# Fitting a nanobody to a bacterial 3-hydroxyacyl-ACP dehydratase

A glutamate on a helix places a negative charge beside hydrophobic side chains and an exposed strand edge. This is the site a nanobody is modelled to occupy on 3-hydroxyacyl-ACP dehydratase from Bacteroidota. All structures and binding effects here are computed, not measured.

Target sequence: MEYEFIVEINPDDTLFQGHFPGRPVLPGVCTIQIVKECICSVLGKDLHFMNISQCKFIGMVDPQIDNRLTITFSYKNDEEQKTMVNASVSNADRVVSKIKAALV

Starting nanobody: QVQLQESGGGLVQPGGSLRLSCAASGDVSGAAALGWYRQSPGKQRELVATIHPRDGPYHVYSVKGRFTISRENAKNAWYLQMNSLKPEDTGVYYCHARFAGRPSSWGQGTQVTVSS

The two are predicted to dock like this:
């Protein structure tokens, strides 16, 4: 079973009002945390990462260009009560991150 | 421990609308998520909608086209607006508050019945 969440990024947040001359981007750790929050919401449980077996940051997220992400993922529980998650994070029409993880 | 109470359930005809309310006994601004779940007859409890209780760099929610979740900071309350209701939306609706590193809280549930 596959689940879908929407992330609306606040482009005016102080996180993105950095003093860097370059573009503000959503940090990769935020995308990892977002995936955790999504699976926690689906299961109604407070889960924690046990390990992250894959974490690819394929594209940058610039909230001034596109402030909307789609999180799609599937999960399964094993006999040891681990939740195995396979997630994709998309911006507009492309995947910007892929994450595979185990949570407990 | 925060206690949650749902209200606003009832009997409604197909195509109708209901607004569910969840009232918390204490401050939920520190929650990781506030949500609504439902359990239909013969099915497992499923997520309907979720919202972050505070402002931040992003806002995570599940999108169901007929339902909208909202929050009222000053009242420790959050709401589920349900429009264009269908018989398959029949079930018991629960509000939920999830906290990092603490037990979550569930409401007792409110019955929603969509029938002609």
């Amino acid at each position: 079973m596959e689940y879908e969440f929407i992330v609306e990024i606040n482009p005016d947040d102080t996180l993105f009002q950095g003093h860097f001359p370059g573009r503000p981007v959503l940090p990769g750790v935020c995308t990892i945390q977002i995936v955790k929050e999504c699976i926690c919401s689906v299961l109604g449980k407070d889960l924690h990462f046990m390990n992250i077996s894959q974490c690819k940051f394929i594209g940058m997220v610039d909230p001034q260009i596109d402030n909307r992400l789609t999180i799609t993922f599937s999960y399964k529980n094993d006999e040891e009560q681990k939740t195995m998650v396979n997630a994709s994070v998309s911006n507009a029409d492309r995947v910007v991150s892929k994450i595979k993880a185990a949570l407990v | 421990q925060v206690q949650l109470q749902e209200s606003g359930g009832g009997l409604v005809q197909p195509g109708g609308s209901l607004r569910l309310s969840c009232a918390a006994s204490g401050d939920v601004s520190g929650a990781a998520a506030l949500g609504w779940y439902r359990q239909s007859p013969g099915k497992q409890r499923e997520l309907v909608a979720t919202i972050h209780p505070r402002d931040g760099p992003y806002h995570v929610y599940s999108v169901k086209g007929r339902f909208t979740i909202s929050r009222e900071n000053a009242k420790n309350a959050w709401y589920l607006q349900m429009n264009s209701l269908k018989p398959e939306d029949t079930g018991v609706y629960y509000c939920h508050a999830r906290f990092a590193g603490r037990p979550s809280s569930w409401g007792q549930g409110t019955q929603v019945t969509v029938s002609s």

Numbering is sequential along each chain and follows no antibody scheme. Initially, the binder's CDR2 loop and adjoining framework pair with the target strand around Ile6 and Glu8, while CDR3 reaches the glutamate, Glu37. Each mutant is made from and compared with the parent, the best design so far.

## p.His52Phe and p.Ala100Ser

Binder His52 in CDR2 grazes target Glu37, and Ala100 in CDR3 grazes target Asp46. What happens when they become phenylalanine and serine?

Result: A predicted gain, and both mutations are kept. Phe52 rests against target Phe5, Glu37 and Cys38, while Ser100 makes no lasting contact. The more hydrophobic ring probably suits this patch, though neither mutation is tested alone.

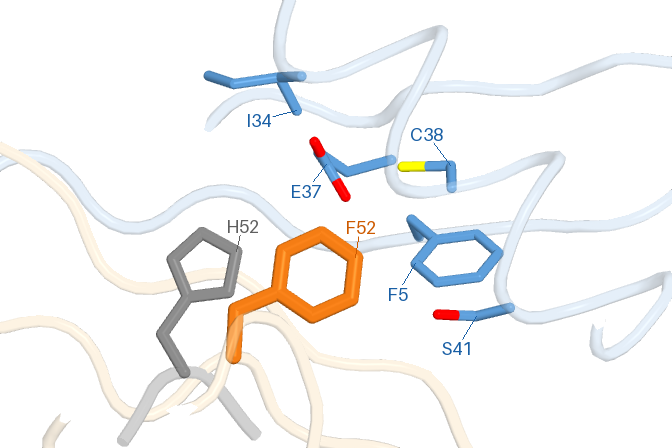
The p.His52Phe site, with the old side chain gray, the new one orange and target residues, including Phe5, Glu37 and Cys38, blue. Throughout, dashed lines are the polar contacts of just the one model drawn; the discussion ignores those that don't recur across predictions.

## p.Gly56Arg and p.Pro57Val

In CDR2, Gly56 brushes target Asp13, while Pro57 shares a backbone hydrogen bond with target Asn10 and lies against Asp13, Leu15 and Phe16. How do arginine and valine fare?

Result: The pair brings a predicted loss. Arg56 forms a salt bridge with target Glu37 and Val57 bonds to the backbone of target Glu8, but the binder shifts. Lost packing, including Phe52 against target Cys38, may outweigh the new bonds.

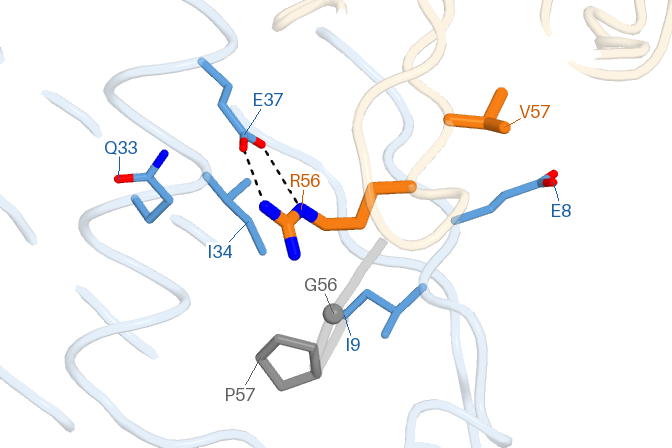
Mutations p.Pro57Val and p.Gly56Arg with target Glu8, Ile34 and Glu37.

## p.Pro57Trp, p.Tyr58Ile and p.Arg98Tyr

Beside Pro57, binder Tyr58 contacts target Val7, Ile9, Leu26, Cys30 and Ile34. Arg98 in CDR3 forms a salt bridge with target Glu37 and hydrogen bonds with its backbone and Ser41. What follows from tryptophan, isoleucine and tyrosine here?

Result: A large predicted loss, with no reliable placement of the binder. Removing arginine's charge is a plausible cause, but the three effects cannot be separated.

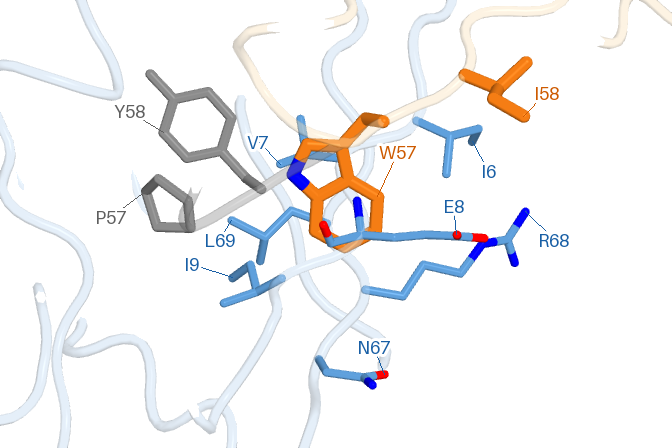
Mutations p.Pro57Trp and p.Tyr58Ile with target Val7, Glu8 and Ile9.

## p.Tyr58Ser and p.Arg98Leu

What if serine replaces the binder ring lying on target Val7 and Ile34, and leucine replaces the arginine paired with target Glu37?

Result: The predicted loss is large, and the complex is too uncertain to read contacts from. Leucine can supply neither arginine's salt bridge nor its side-chain hydrogen bonds, which may contribute.

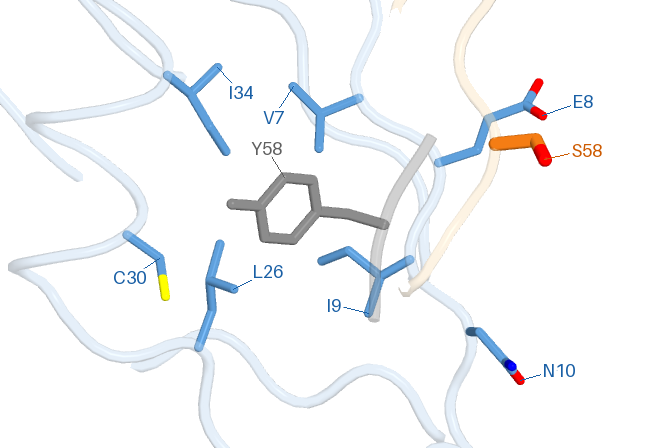
Mutation p.Tyr58Ser with target Val7, Ile9 and Ile34.

## p.Pro57Tyr and p.Arg98Phe

Binder Pro57 touches target Leu15 and Phe16, and Arg98 lies along target Cys40 as well as Glu37. How do two aromatic replacements compare?

Result: They give a large predicted loss and no trustworthy binding geometry. Binder Tyr58 is intact, so these two changes suffice, perhaps through crowding in CDR2 or lost charge pairing in CDR3.

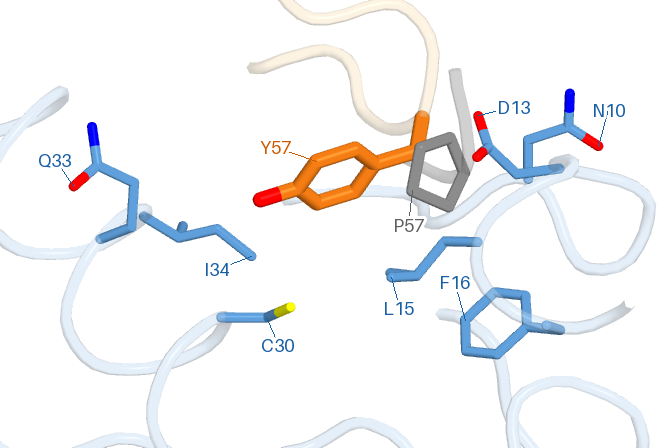
Mutation p.Pro57Tyr with target Asp13, Leu15 and Phe16.

## p.Pro57Gly, p.Tyr58Glu and p.Arg98Asn

Binder Pro57 and Tyr58 cover largely hydrophobic surface, while Arg98 engages the target helix. What do glycine, glutamate and asparagine do in their places?

Result: Again there is a large predicted loss, with the binder's position unresolved. Glycine may loosen the loop, glutamate would be costly to bury, and asparagine is short and uncharged.

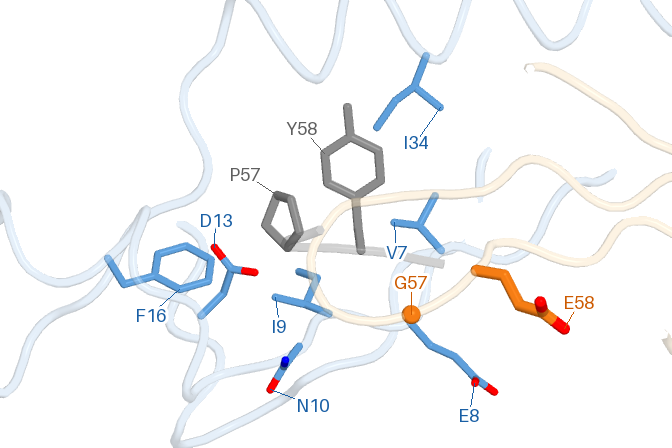
Mutations p.Tyr58Glu and p.Pro57Gly with target Val7, Phe16 and Ile34.

## p.Asp55Phe, p.Tyr58Ala and p.His59Met

In CDR2, Asp55 has no stable partner, Tyr58 covers the patch around target Ile34, and His59 pairs with the backbone of target Glu8. What is the effect of phenylalanine, alanine and methionine?

Result: A large predicted gain makes this the parent. Phe55 meets target Gln33 and Ile34, and Phe52 also reaches that isoleucine. Ala58 only skims the strand, Met59 keeps the backbone bond, and Gly56 takes over from Pro57 in bonding to target Asn10. The phenylalanines may compensate for the missing tyrosine, although no single mutation can be credited.

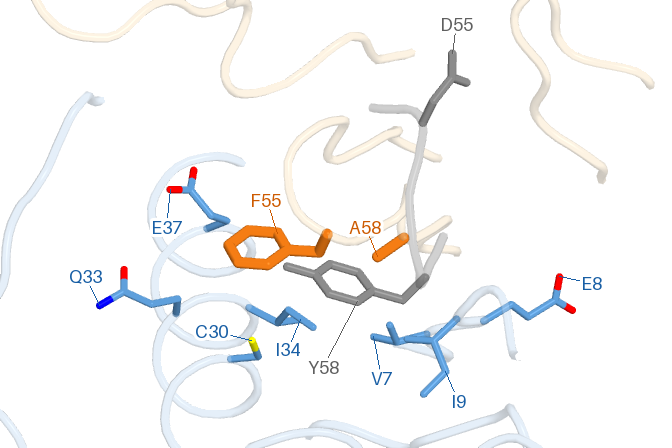
Mutations p.Tyr58Ala and p.Asp55Phe with target Val7, Gln33 and Ile34.

## p.Gly30Ser and p.Ala32Ser

In CDR1, Gly30 makes no consistent contact and Ala32 lightly touches target Glu37. What do two serines change?

Result: The prediction is essentially unchanged, and the parent stays. Ser30 finds no partner and Ser32 keeps the same light touch, suggesting that both are peripheral.

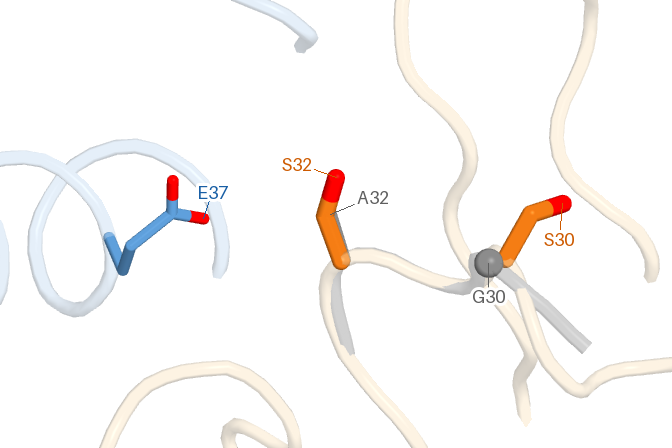
Mutations p.Ala32Ser and p.Gly30Ser with target Glu37.

## p.Phe52Tyr, p.Pro57Leu and p.Gly101Leu

Binder Phe52 sits on target Ile34, Glu37 and Cys38, Pro57 now skims target Glu8 to Asn10, and Gly101 in CDR3 makes a backbone hydrogen bond with target Asp46. How do tyrosine and two leucines perform?

Result: This mutant shows a large predicted loss. Tyr52 hydrogen-bonds to target Ser41 and Leu57 contacts target Ile9 and Ile34, but Leu101 loses its partner and the strand pairing rearranges. The added hydroxyl may draw the ring away from its hydrophobic seat.

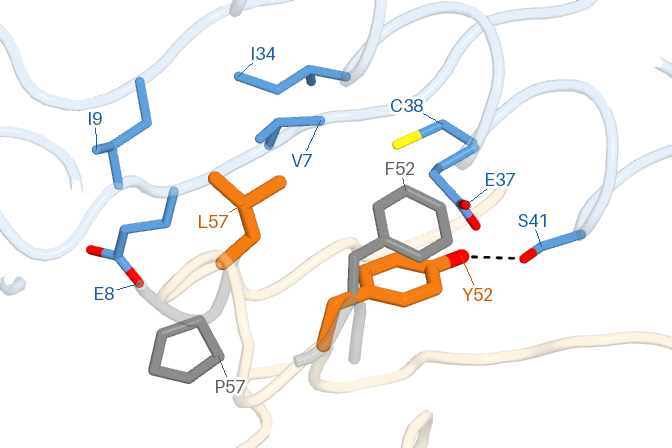
Mutations p.Phe52Tyr and p.Pro57Leu with target Ile9, Ile34 and Ser41.

## p.Gly56Arg and p.Arg98Pro

Binder Gly56 has a backbone hydrogen bond with target Asn10, and Arg98 holds target Glu37 and Ser41. What if they become arginine and proline?

Result: A large loss is predicted, and no dependable arrangement emerges. Proline removes the charge and could distort the base of CDR3, and an arginine in CDR2 apparently cannot compensate.

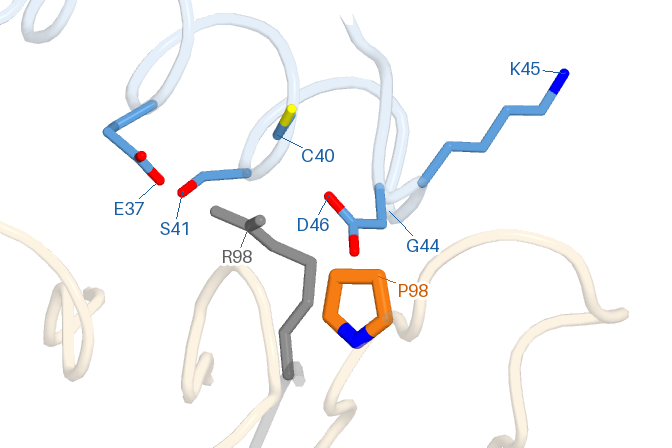
Mutation p.Arg98Pro with target Glu37, Cys40 and Ser41.

## p.Thr50Arg, p.Phe52Trp and p.Phe99Tyr

In CDR2, Thr50 brushes target Ser41 and Phe52 lies on the same helix, while Phe99 in CDR3 grazes target Asp46. How does the site respond to arginine, tryptophan and tyrosine?

Result: The outcome is a large predicted loss without a well-defined complex. All three side chains grow, so crowding is possible, but there are no contacts to confirm it.

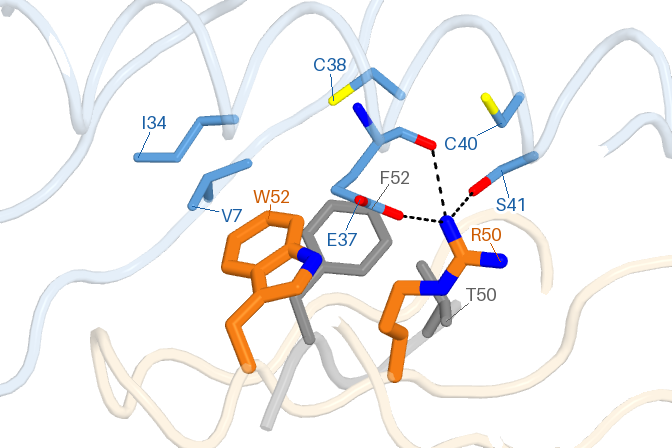
Mutations p.Phe52Trp and p.Thr50Arg with target Glu37, Cys38 and Ser41.

## p.Arg98Lys and p.Phe99Ser

Binder Arg98 contacts target Glu37, Cys40 and Ser41, while Phe99 just reaches target Asp46. What happens with lysine and serine?

Result: A large predicted loss. Lys98 pairs with target Asp46 instead, Gly101 loses its bond to that residue, and Ser99 has no stable contact. Positive charge alone seems insufficient, perhaps because lysine lacks arginine's forked hydrogen-bonding group, though losing Phe99 may also matter.

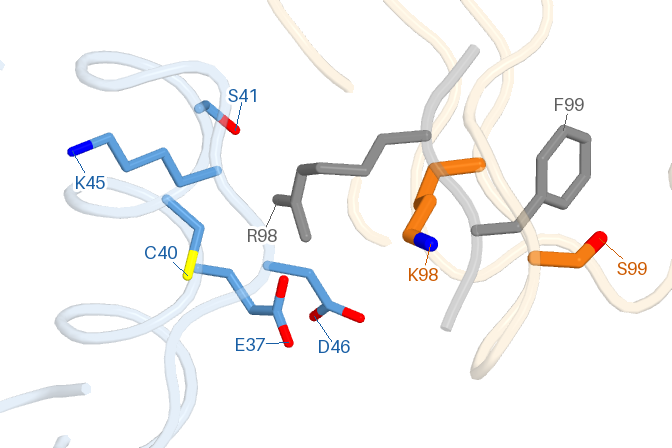
Mutations p.Arg98Lys and p.Phe99Ser with target Glu37, Ser41 and Asp46.

## p.Phe52Ser and p.Pro57Ile

Binder Phe52 covers target Ile34, Glu37 and Cys38, and Pro57 sits loosely by the target strand. Where do serine and isoleucine leave the design?

Result: They produce a large predicted loss. Ser52 loses touch with the target and the binder shifts, pairing Ile57 and Met59 with the backbone of target Glu8 and Ile6, respectively. The missing ring probably leaves the helix poorly covered.

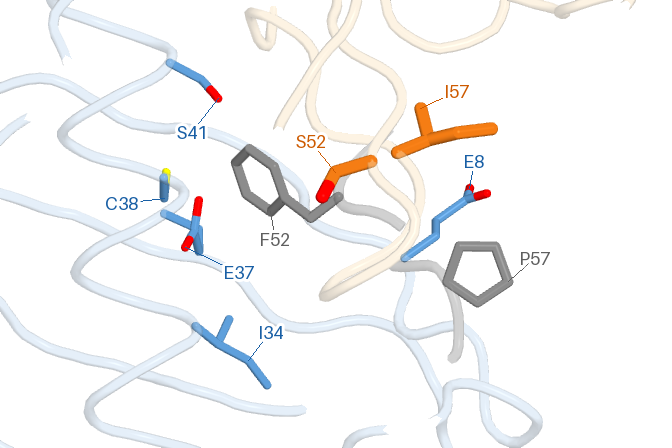
Mutations p.Phe52Ser and p.Pro57Ile with target Glu8, Ile34 and Cys38.

## p.Pro57Thr and p.Ser104Gly

Binder Pro57 makes glancing contact with target Glu8, Ile9 and Asn10, and Ser104 in CDR3 has no regular partner. What do threonine and glycine bring?

Result: A predicted gain, and both mutations join the parent. Thr57 pairs with the backbone of target Glu8 and Arg54 with that of target Thr14, while Gly104 makes no lasting contact. Phe52 trades target Ile34 for Ser41, and Phe55 now reaches target Val7, Leu15 and Phe16. A backbone NH, which proline lacks, may help. Valine and isoleucine also bond to Glu8 in mutants that lose, however, so the accompanying changes probably matter.

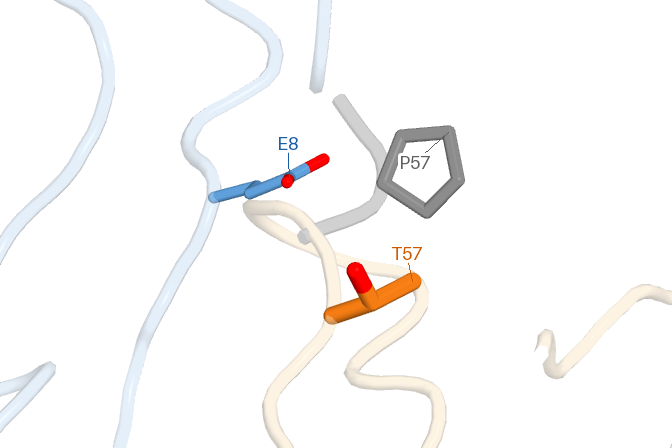
Mutation p.Pro57Thr with target Glu8.

## p.Gly56Asn, p.Arg98Leu and p.Ser100Gly

Binder Gly56 now has a backbone hydrogen bond with target Asp13, Arg98 pairs with target Glu37, and Ser100 brushes target Asp46 and His48. How do asparagine, leucine and glycine compare?

Result: The mutant takes a large predicted loss. Asn56 bonds to target Asn10, but Leu98 and Gly100 have no stable partners, and the binder moves, losing packing on target Ser41. New bonds from Thr57 apparently cannot replace the hold on the helix.

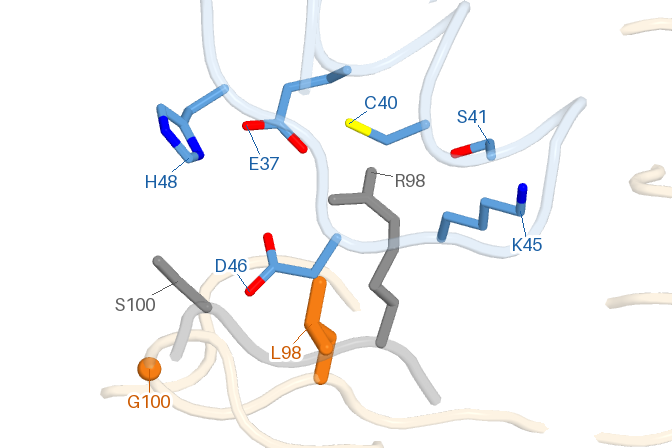
Mutations p.Arg98Leu and p.Ser100Gly with target Glu37, Ser41 and Asp46.

## p.Ala32Asn and p.Met59His

Binder Ala32 grazes target Glu37, and Met59 now pairs with the backbone of target Ile6. What comes of asparagine and a return to histidine?

Result: No appreciable change is predicted, so the parent is retained. Asn32 remains marginal, and His59 keeps the backbone bond while adding packing on target Ile6. Position 59 seems to act mainly through its backbone.

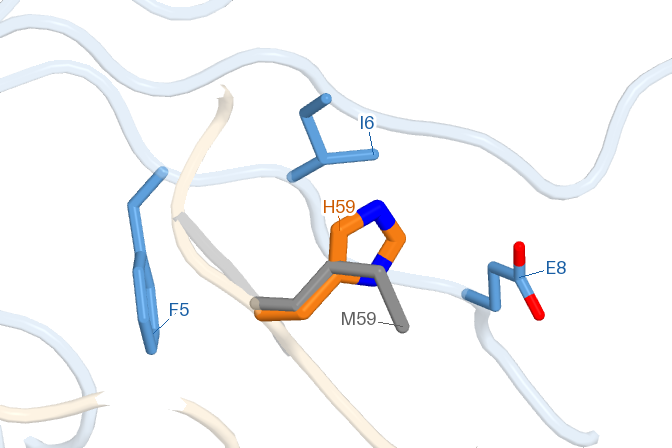
Mutation p.Met59His with target Phe5, Ile6 and Glu8.

## p.Phe55Val and p.Met59Tyr

Binder Phe55 lies among target Val7, Leu15, Phe16, Ile34 and Glu37, while Met59 follows the target strand. How do valine and tyrosine fare?

Result: The predicted loss is large. Tyr59 preserves the strand bond, but Val55 packs only against target Leu15 and Ile34, and Arg54 loses its bond to target Thr14. Valine probably underfills the pocket, though tyrosine's share is unknown.

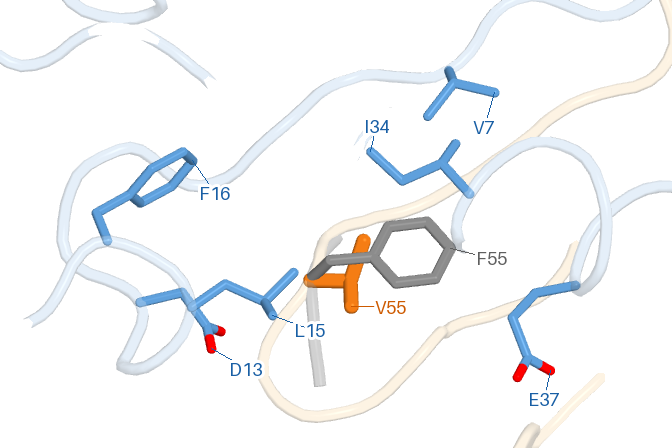
Mutation p.Phe55Val with target Leu15, Phe16 and Ile34.

## p.Pro53Arg and p.Phe55Ser

In CDR2, Pro53 skims target Asp13, while Phe55 occupies its pocket and bonds to the backbone of target Asn10. What if they become arginine and serine?

Result: A large predicted loss follows. Arg53 finds no partner, Ser55 makes only faint contacts, and Arg54 loses its backbone bonds with target Thr14 and Leu15. Emptying the pocket and removing proline's rigidity could both unsettle the loop.

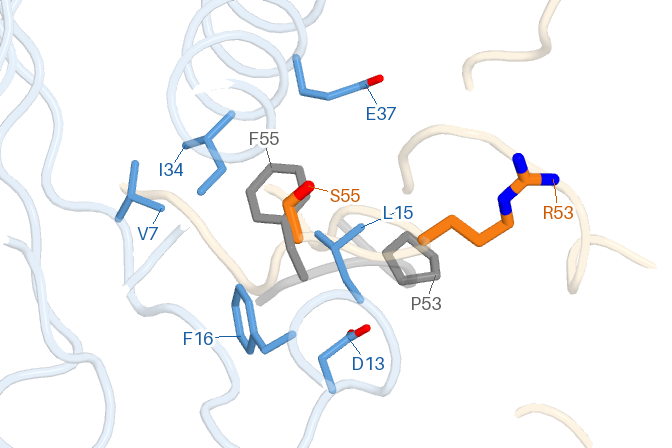
Mutations p.Phe55Ser and p.Pro53Arg with target Asp13, Leu15 and Phe16.

## The resulting design

The best design overall carries p.His52Phe, p.Asp55Phe, p.Pro57Thr, p.Tyr58Ala, p.His59Met, p.Ala100Ser and p.Ser104Gly. It shows a large predicted gain over the start, with a confidently modelled interface.

Final nanobody: QVQLQESGGGLVQPGGSLRLSCAASGDVSGAAALGWYRQSPGKQRELVATIFPRFGTAMVYSVKGRFTISRENAKNAWYLQMNSLKPEDTGVYYCHARFSGRPGSWGQGTQVTVSS

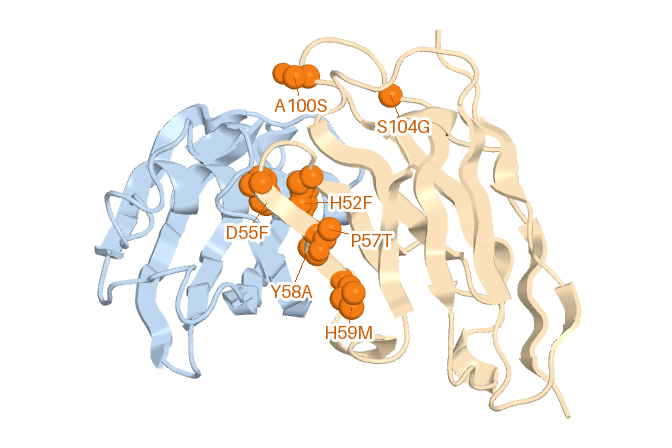
The final complex, with the target pale blue, the binder pale orange and side chains that differ from the start as orange spheres.

## What this target wants from a binder

The predictions favor phenylalanine at binder positions 52 and 55, one against the target helix at Glu37, Cys38 and Ser41, the other among target Val7, Leu15, Phe16 and Ile34. They also favor arginine at binder position 98, bonded to target Glu37 and Ser41. Every mutant replacing it, even with lysine, shows a large predicted loss.

Along the strand, binder Thr57, Met59 and Tyr61 pair backbone to backbone with target Glu8, Ile6 and Glu4, while framework Leu47 and Val60 cover target Phe5. Binder position 59 accepts methionine or histidine, and alanine suffices at 58 alongside Phe55. Binder glycines 56 and 101 add backbone hydrogen bonds and appear worth keeping.

The predictions disfavor shrinking, enlarging or hydroxylating Phe52, shrinking Phe55 and replacing Arg98, and the small polar changes tried in CDR1 offer no benefit. Because every mutant combines mutations, these preferences for individual positions remain inferences.